Engineer: Which surface of the target does the binder cover?

Analyst: A patch made mostly of loops, with neighbouring strand and helix residues, on a nucleoside triphosphate pyrophosphohydrolase from Rhodobacterales. All structures and binding outcomes here are computed and would need experiments to confirm them.

Engineer: The target sequence is: MTTAQMTFNGAKLALFVGRRLLVIERDDFAHIPYPGHWDFPGGGREGQETPEACALRETREEVGLEVDVSAITWRQSYERRNGRVWFFAAHLPAQRERDIVLGDEGQGWALVTPQWYLDHPLAVPHFADYLRQYLAHADGHAGPKRICR

The starting design, a 75-residue minibinder, is: PRKVSQEELDELIEELEEQGLTPDQMLYFFYNLFQGVEPEEIEISPPGDPDDFDALDEEEFLEQVQRVWRYYQSQ

Folding the sequences together gives this model.
């Protein structure tokens, strides 16, 4: 069974432009889930696309960035009440900031430190938890450190 | 931002649940209430699809409304 054959509901991308994290302020129209909260590029599955294709398509649609699948450095999925959600991390050179263009969804975008997102009460809580897991993984692979007993 | 006590918050949640509002509708209501929008001016749209990728369940709502409440109380 390939990843493309697995059932999933959607995908999100923790996208770093240089050392900063790209986040999107969600719309605040009536009954929009998490109105006005800070979110990652991403959304629901369309057709038969893979989780990676879903996240990258939504990133193009929402913030105008074409991100190659080879830029993805971390892949994780999580089971939620209404289905499986994929969470990816990817890194782009800082100059790609000039290519960011807000699409039709969302109220705006920002480049923030990861800690800003983790500390923000209007961050989406489960995505903050997923980001925290990625950051712990990335830090743990930073190379040898003093060994404590 | 509107100051709301914990007791008032709990009472309002119960009232909205008794009216049959969904978790998404309730979070929208409180998001606006805490920012100072008058309750009678907060328009509640018909409920969305509960199976939507982003839809909240009750547990998620209860956690998040407390977080949003705490944020606006500190403003």
């Amino acid at each position: 069974m390939t990843t493309a054959q697995m059932t999933f509901n959607g995908a999100k991308l923790a996208l770093f432009v240089g050392r900063r994290l790209l986040v999107i302020e969600r719309d605040d129209f009536a009954h929009i889930p998490y109105p006005g909260h800070w979110d990652f590029p991403g959304g629901g599955r369309e057709g038969q696309e893979t989780p990676e294709a879903c996240a990258l398509r939504e990133t193009r649609e929402e913030v105008g960035l074409e991100v190659d699948v080879s830029a993805i450095t971390w892949r994780q999925s999580y089971e939620r009440r209404n289905g499986r959600v994929w969470f990816f991390a990817a890194h782009l050179p800082a100059q790609r900031e000039r290519d960011i263009v807000l699409g039709d969804e969302g109220q705006g975008w920002a480049l923030v430190t990861p800690q800003w997102y983790l500390d923000h009460p209007l961050a989406v809580p489960h995505f903050a938890d997923y980001l925290r897991q990625y950051l712990a993984h990335a830090d743990g692979h930073a190379g040898p450190k003093r060994i404590c007993r | 931002p509107r100051k709301v006590s914990q007791e008032e918050l709990d009472e309002l949640i119960e009232e909205l649940e008794e009216q049959g509002l969904t978790p998404d509708q309730m979070l929208y209501f409180f998001y606006n209430l805490f920012q100072g929008v008058e309750p009678e001016e907060i328009e509640i749209s018909p409920p969305g699809d509960p199976d939507d990728f982003d839809a909240l369940d009750e547990e998620e709502f209860l956690e998040q409304v407390q977080r949003v409440w705490r944020y606006y109380q500190s403003q």

How do they meet?

Analyst: The binder's helix 2 lies against the target loop around P33 and P35. A long binder loop reaches target R26, R81 and N82, and helix 3 rests near target H37 and P121. Each design is compared with the working design, which changes only when predicted binding improves.

Engineer: What does P46->Y do in the binder's long loop?

Analyst: It is predicted to bind worse. Tyrosine, like proline, only grazes target H31, while binder D54 ends up near the like-charged target D39. Losing proline's rigidity may let the loop shift.

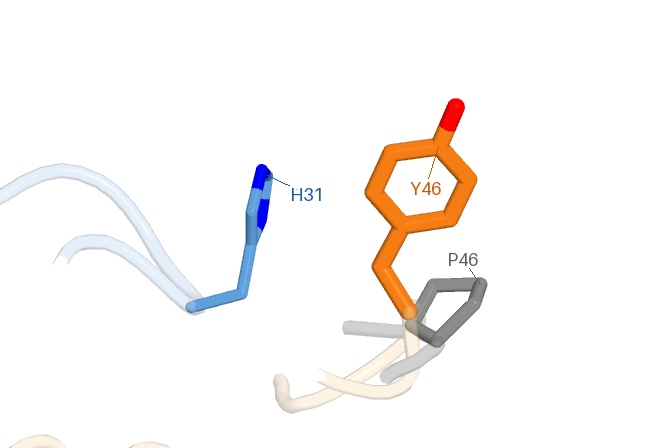
P46->Y near target H31, with the old side chain gray, the new one orange and target residues blue. Throughout, dashed lines are the polar contacts of just the one model drawn; a bond that most other predictions lack is treated as absent in the text.

Engineer: And D52->N in that loop, with R67->Q in helix 3?

Analyst: Predicted binding is reduced. N52 keeps the backbone hydrogen bond to target N82. Q67 still touches target P121 and adds hydrogen bonds to the backbone of H120 and P121. The contacts don't explain the decline, though each mutation removes a charge.

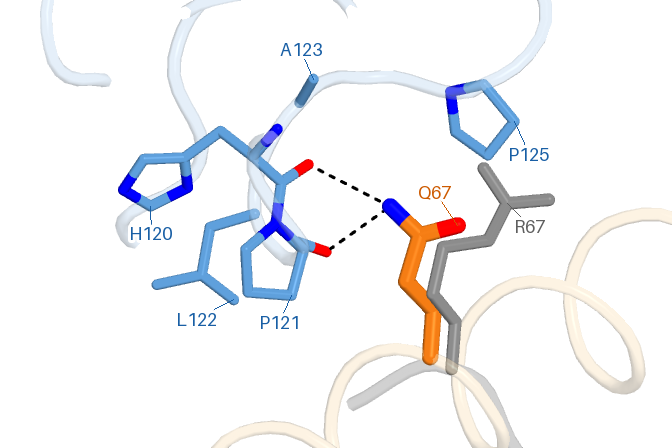
R67->Q beside target H120, P121 and L122.

Engineer: What about Y31->F in helix 2, with F53->P in the loop?

Analyst: That design comes out far behind in the prediction. Y31 originally rests on target D28, P35 and G36, and F53 on N9, G10, K12, G43 and V85. The new design has no reliable placement, so I can't tell which mutation is responsible.

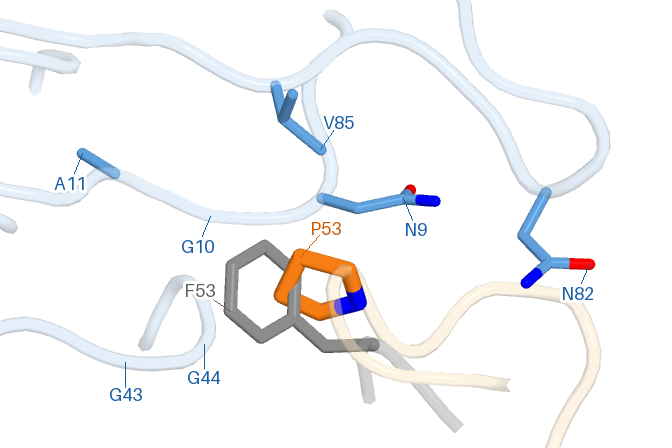
F53->P with target N9, G10, N82 and V85.

Engineer: How does R67->H fare alone?

Analyst: It underperforms badly in silico. Arginine lies against target P121, which histidine hardly reaches, and a new contact between binder F53 and target G44 doesn't compensate. I infer that arginine's length or charge matters here.

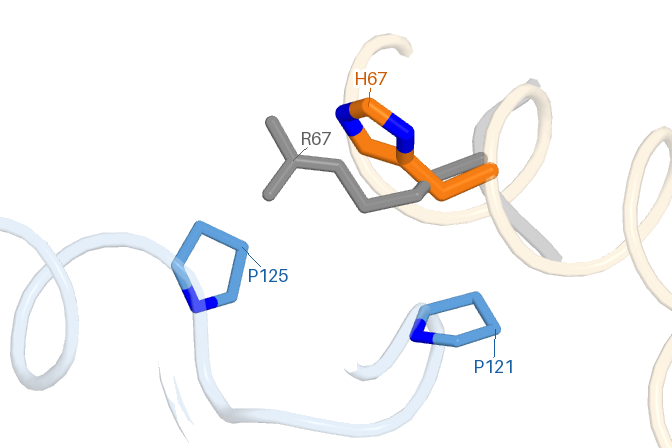
R67->H near target P121 and P125.

Engineer: Suppose Y28->V in helix 2 comes with D54->F in the loop?

Analyst: The pair is predicted to bind worse. V28 holds target A30 and P35 but loses F29. F54 stays on target P33 and nestles against R26, Y34 and F127, but cannot form aspartate's salt bridge to R26. Either loss could outweigh the added packing.

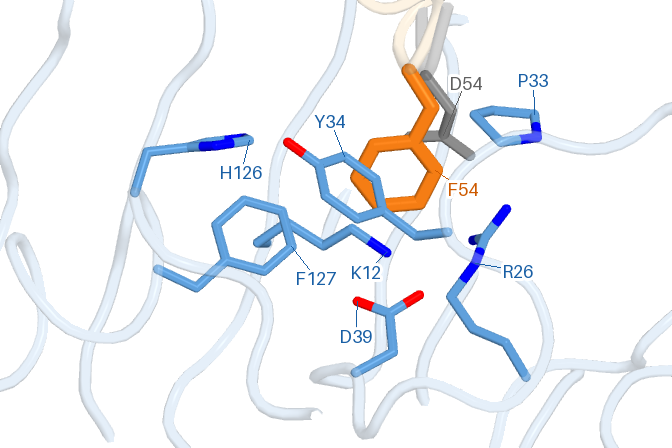
D54->F among target R26, P33, Y34 and F127.

Engineer: What happens with S45->A in the loop?

Analyst: Predicted binding is improved, and this becomes the working design. Alanine touches target A30 and H31 just as serine does. Binder F53 gains a contact with target G44 and a backbone hydrogen bond to N82, so shedding the hydroxyl may help the loop settle.

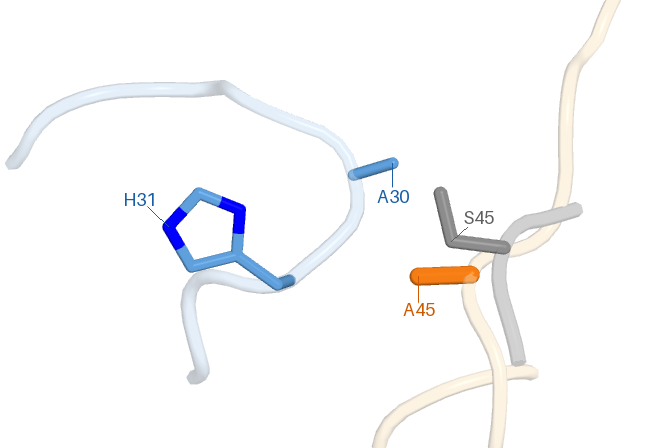
S45->A beside target A30 and H31.

Engineer: How about D24->E and Y28->F, both in helix 2?

Analyst: Together they come out behind in the prediction. E24 still meets target P33, and F28 still covers F29, A30 and P35. Binder F53 loses its hydrogen bond to target N82, but nothing at the mutated positions explains the result.

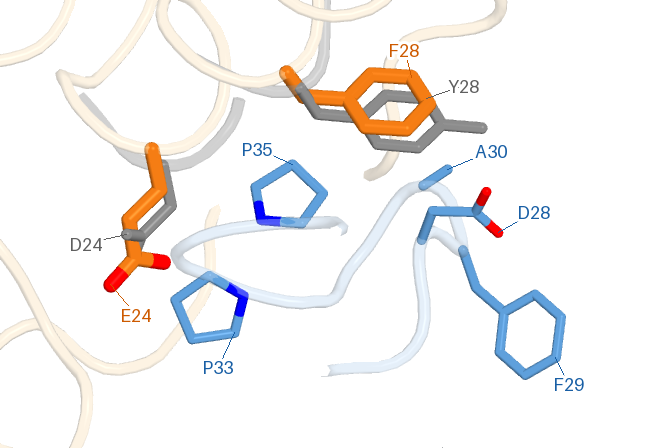
Y28->F and D24->E with target F29, A30, P33 and P35.

Engineer: And Y31->N with Q64->L in helix 3?

Analyst: This design is predicted to bind far worse. Q64 normally touches target P125 and hydrogen bonds to H37 and the P121 backbone. Leucine's side chain cannot make those bonds, and asparagine offers target P35 little nonpolar surface. Both are possible causes, but the modelled complex is too uncertain to show new contacts.

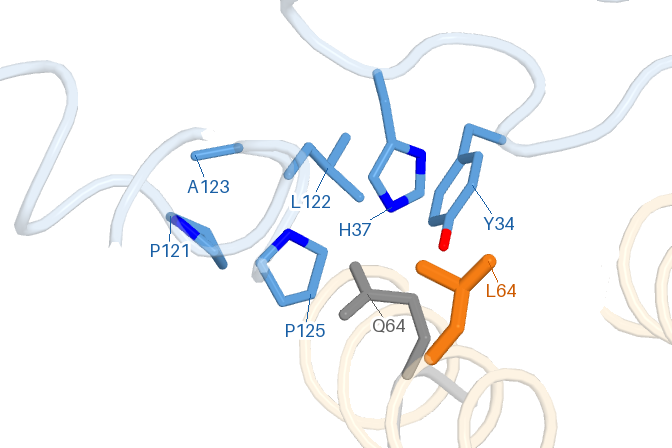
Q64->L near target H37, P121 and P125.

Engineer: What about Y31->L with Q64->H?

Analyst: That pair outperforms the working design in silico and is carried forward. L31 keeps target P35 and trades D28 and G36 for H37. H64 gives up the bond to target P121 but keeps the H37 hydrogen bond and P125 contact, adding Y34. Elsewhere, binder E43 reaches target A30, L27 leaves P35, D54 nears D39, and F53 loses G44 and N82. A ring that both packs and hydrogen bonds plausibly suits this spot, though the credit can't be divided.

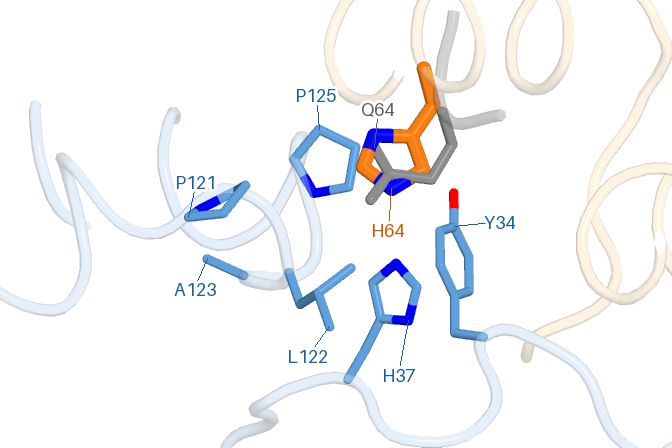
Q64->H among target Y34, H37 and P125.

Engineer: Does D51->N in the loop matter?

Analyst: Predicted binding is essentially unchanged, so D51 stays. Aspartate only skims target N82, and asparagine skims N9 and N82. The charge seems to contribute little.

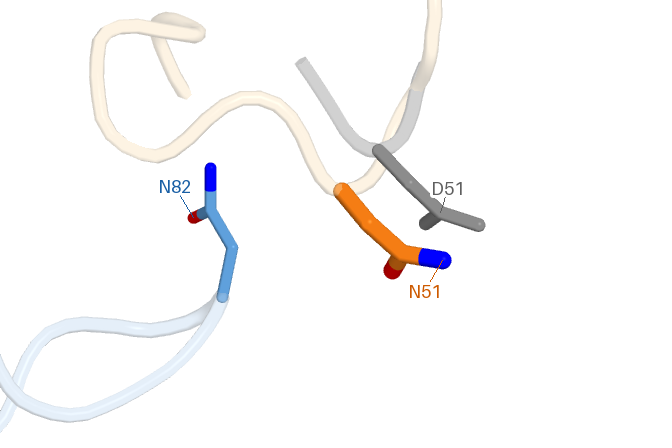
D51->N near target N82.

Engineer: What comes of D57->Y in the loop, with H64->T?

Analyst: Predicted binding is sharply reduced. Y57 extends aspartate's contact with target R81 to R80 and N82, bonding to the N82 backbone. T64, however, scarcely reaches target Y34 and H37 and loses the hydrogen bond. Other contacts reshuffle: binder R67 now bonds to target H37, while L31 leaves it. Threonine may be too short, although it isn't tested alone.

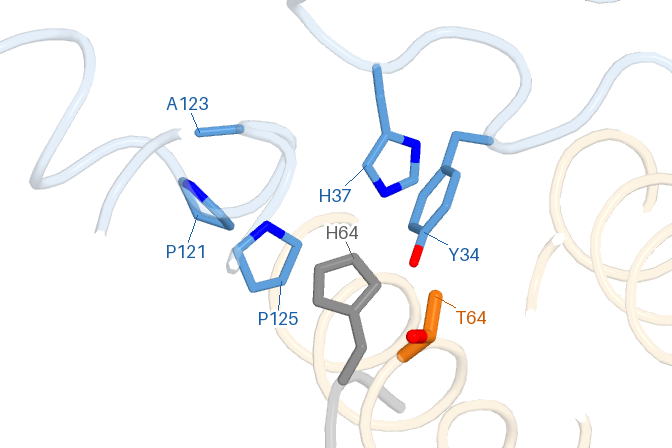
H64->T near target Y34, H37 and P125.

Engineer: And Y28->E with E43->K in the loop?

Analyst: The design falls far behind in the prediction. Tyrosine's broad contact with target F29, A30 and P35 shrinks to a brush against A30 and H31, and K43 has only a faint hold on A30. A carboxylate probably suits this largely nonpolar patch poorly, but the charge reversal at 43 may also contribute.

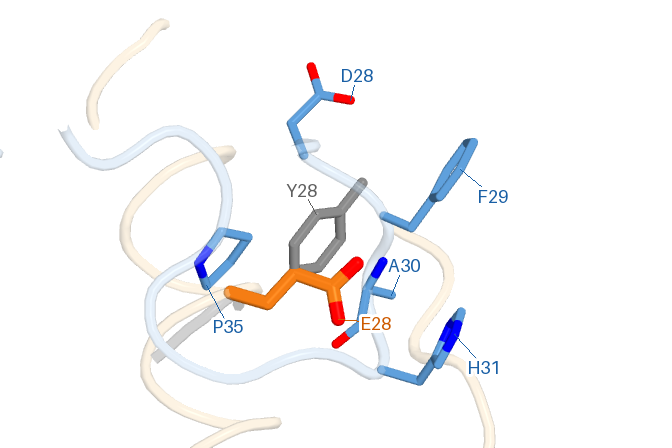
Y28->E beside target F29, A30, H31 and P35.

Engineer: What does Y28->F do by itself?

Analyst: It underperforms in silico. The ring still covers target F29, A30 and P35, while binder E43 slips off A30. Only the hydroxyl is removed, so it appears useful, though the contacts show no hydrogen bond for it.

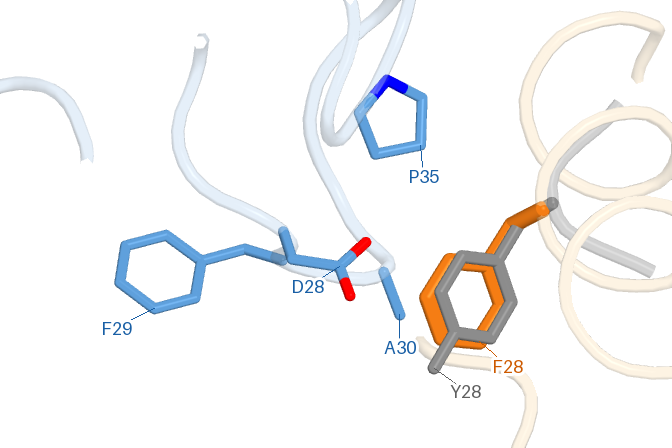
Y28->F against target F29, A30 and P35.

Engineer: How do D24->L and E43->F fare together?

Analyst: They are predicted to bind much worse. Binder D24 and E43 touch target P33 and A30 in the working design, but with hydrophobic replacements no dependable binding arrangement emerges. That leaves the cause unresolved.

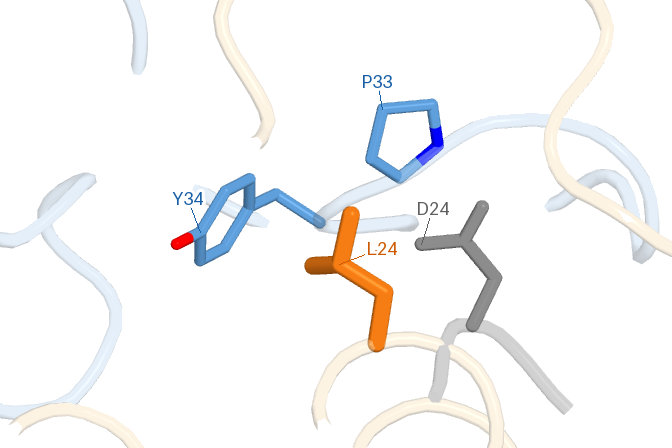
D24->L near target P33 and Y34.

Engineer: What about P50->V and D57->Q, both in the loop?

Analyst: Predicted binding is reduced. Q57 keeps the contact with target R81, bonds to its backbone and adds R80. But P50's backbone hydrogen bonds to target R81 and N82 vanish with valine, and binder E43 and H64 lose some packing. Proline may hold the backbone in a shape suited to those bonds.

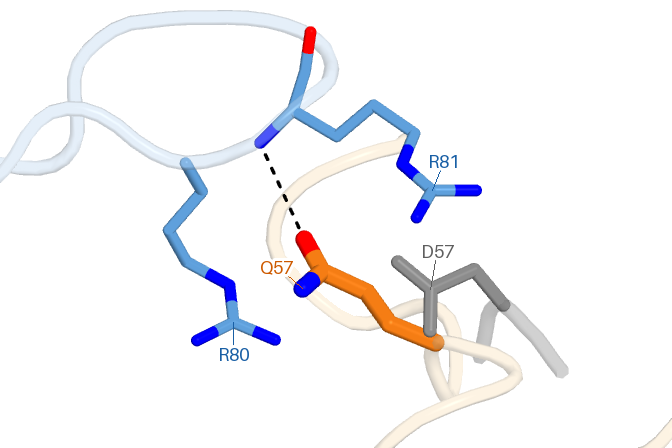
D57->Q beside target R80 and R81.

Engineer: And F53->P with A55->V, in the same loop?

Analyst: This pair comes out ahead in the prediction and becomes the working design. P53 keeps target N9 and V85 but gives up G10, K12 and G43. Both P53 and V55 make backbone hydrogen bonds to target R80, which A55 only brushes. Binder D54 gains packing against target H126 and F127 and a hydrogen bond to H126, although H64 loses its packing against H37. The loop apparently reseats. Proline's earlier pairing with Y31->F therefore doesn't rule it out here.

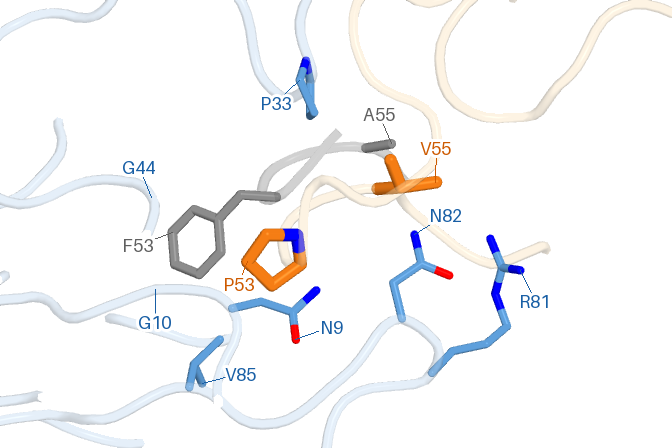
F53->P and A55->V with target N9, P33, R81, N82 and V85.

Engineer: What happens with E60->M and R67->W in helix 3?

Analyst: The design underperforms heavily in silico. M60 loses glutamate's salt bridge to target R80. W67 leans on target P121 in place of arginine's hydrogen bonds to the L118 and H120 backbone. Binder D54 also loses its salt bridge to target R26. Nonpolar contact seems a poor substitute for these polar links.

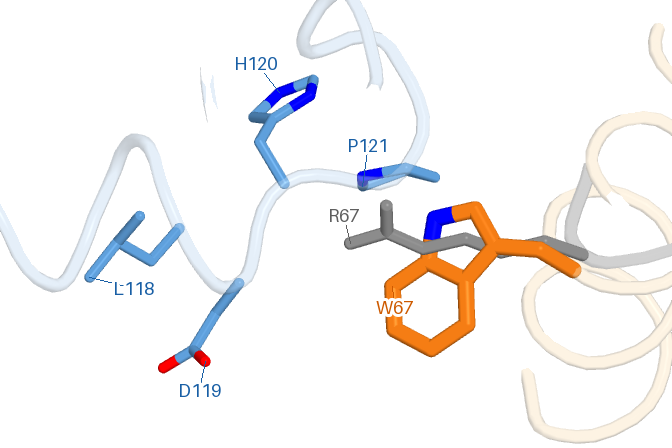
R67->W near target L118, H120 and P121.

Engineer: Which design is best overall?

Analyst: The one carrying Y31->L, S45->A, F53->P, A55->V and Q64->H. It is predicted to bind far better than the start, with a confidently modelled interface.

Its sequence is: PRKVSQEELDELIEELEEQGLTPDQMLYFFLNLFQGVEPEEIEIAPPGDPDDPDVLDEEEFLEHVQRVWRYYQSQ

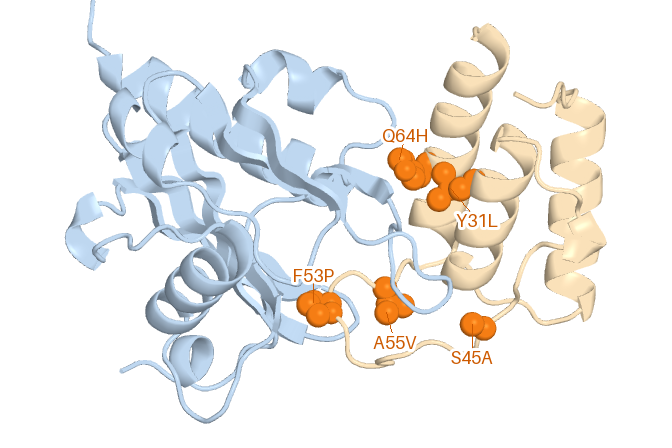
The final complex, with the target pale blue, the binder pale orange and side chains that differ from the start as orange spheres.

Engineer: So what does this target want from a binder?

Analyst: On helix 2, the predictions favor tyrosine at 28 over target F29, A30 and P35, and leucine at 31 against P35 and H37. In the loop, they favor a small alanine at 45, and P50, P53 and V55, whose backbones bond to target N82 or R80. Acidic side chains at 54 and 60 pair with target R26 and R80. On helix 3, they favor histidine at 64, which packs and bonds to target H37, and a long, charged arginine at 67 reaching the L118 and H120 backbone.

They disfavor tyrosine at 46, phenylalanine at 28 and histidine at 67. On the weaker evidence of paired mutations, they also argue against trading salt bridges for hydrophobic bulk, placing a charge at 28, or using leucine or threonine at 64.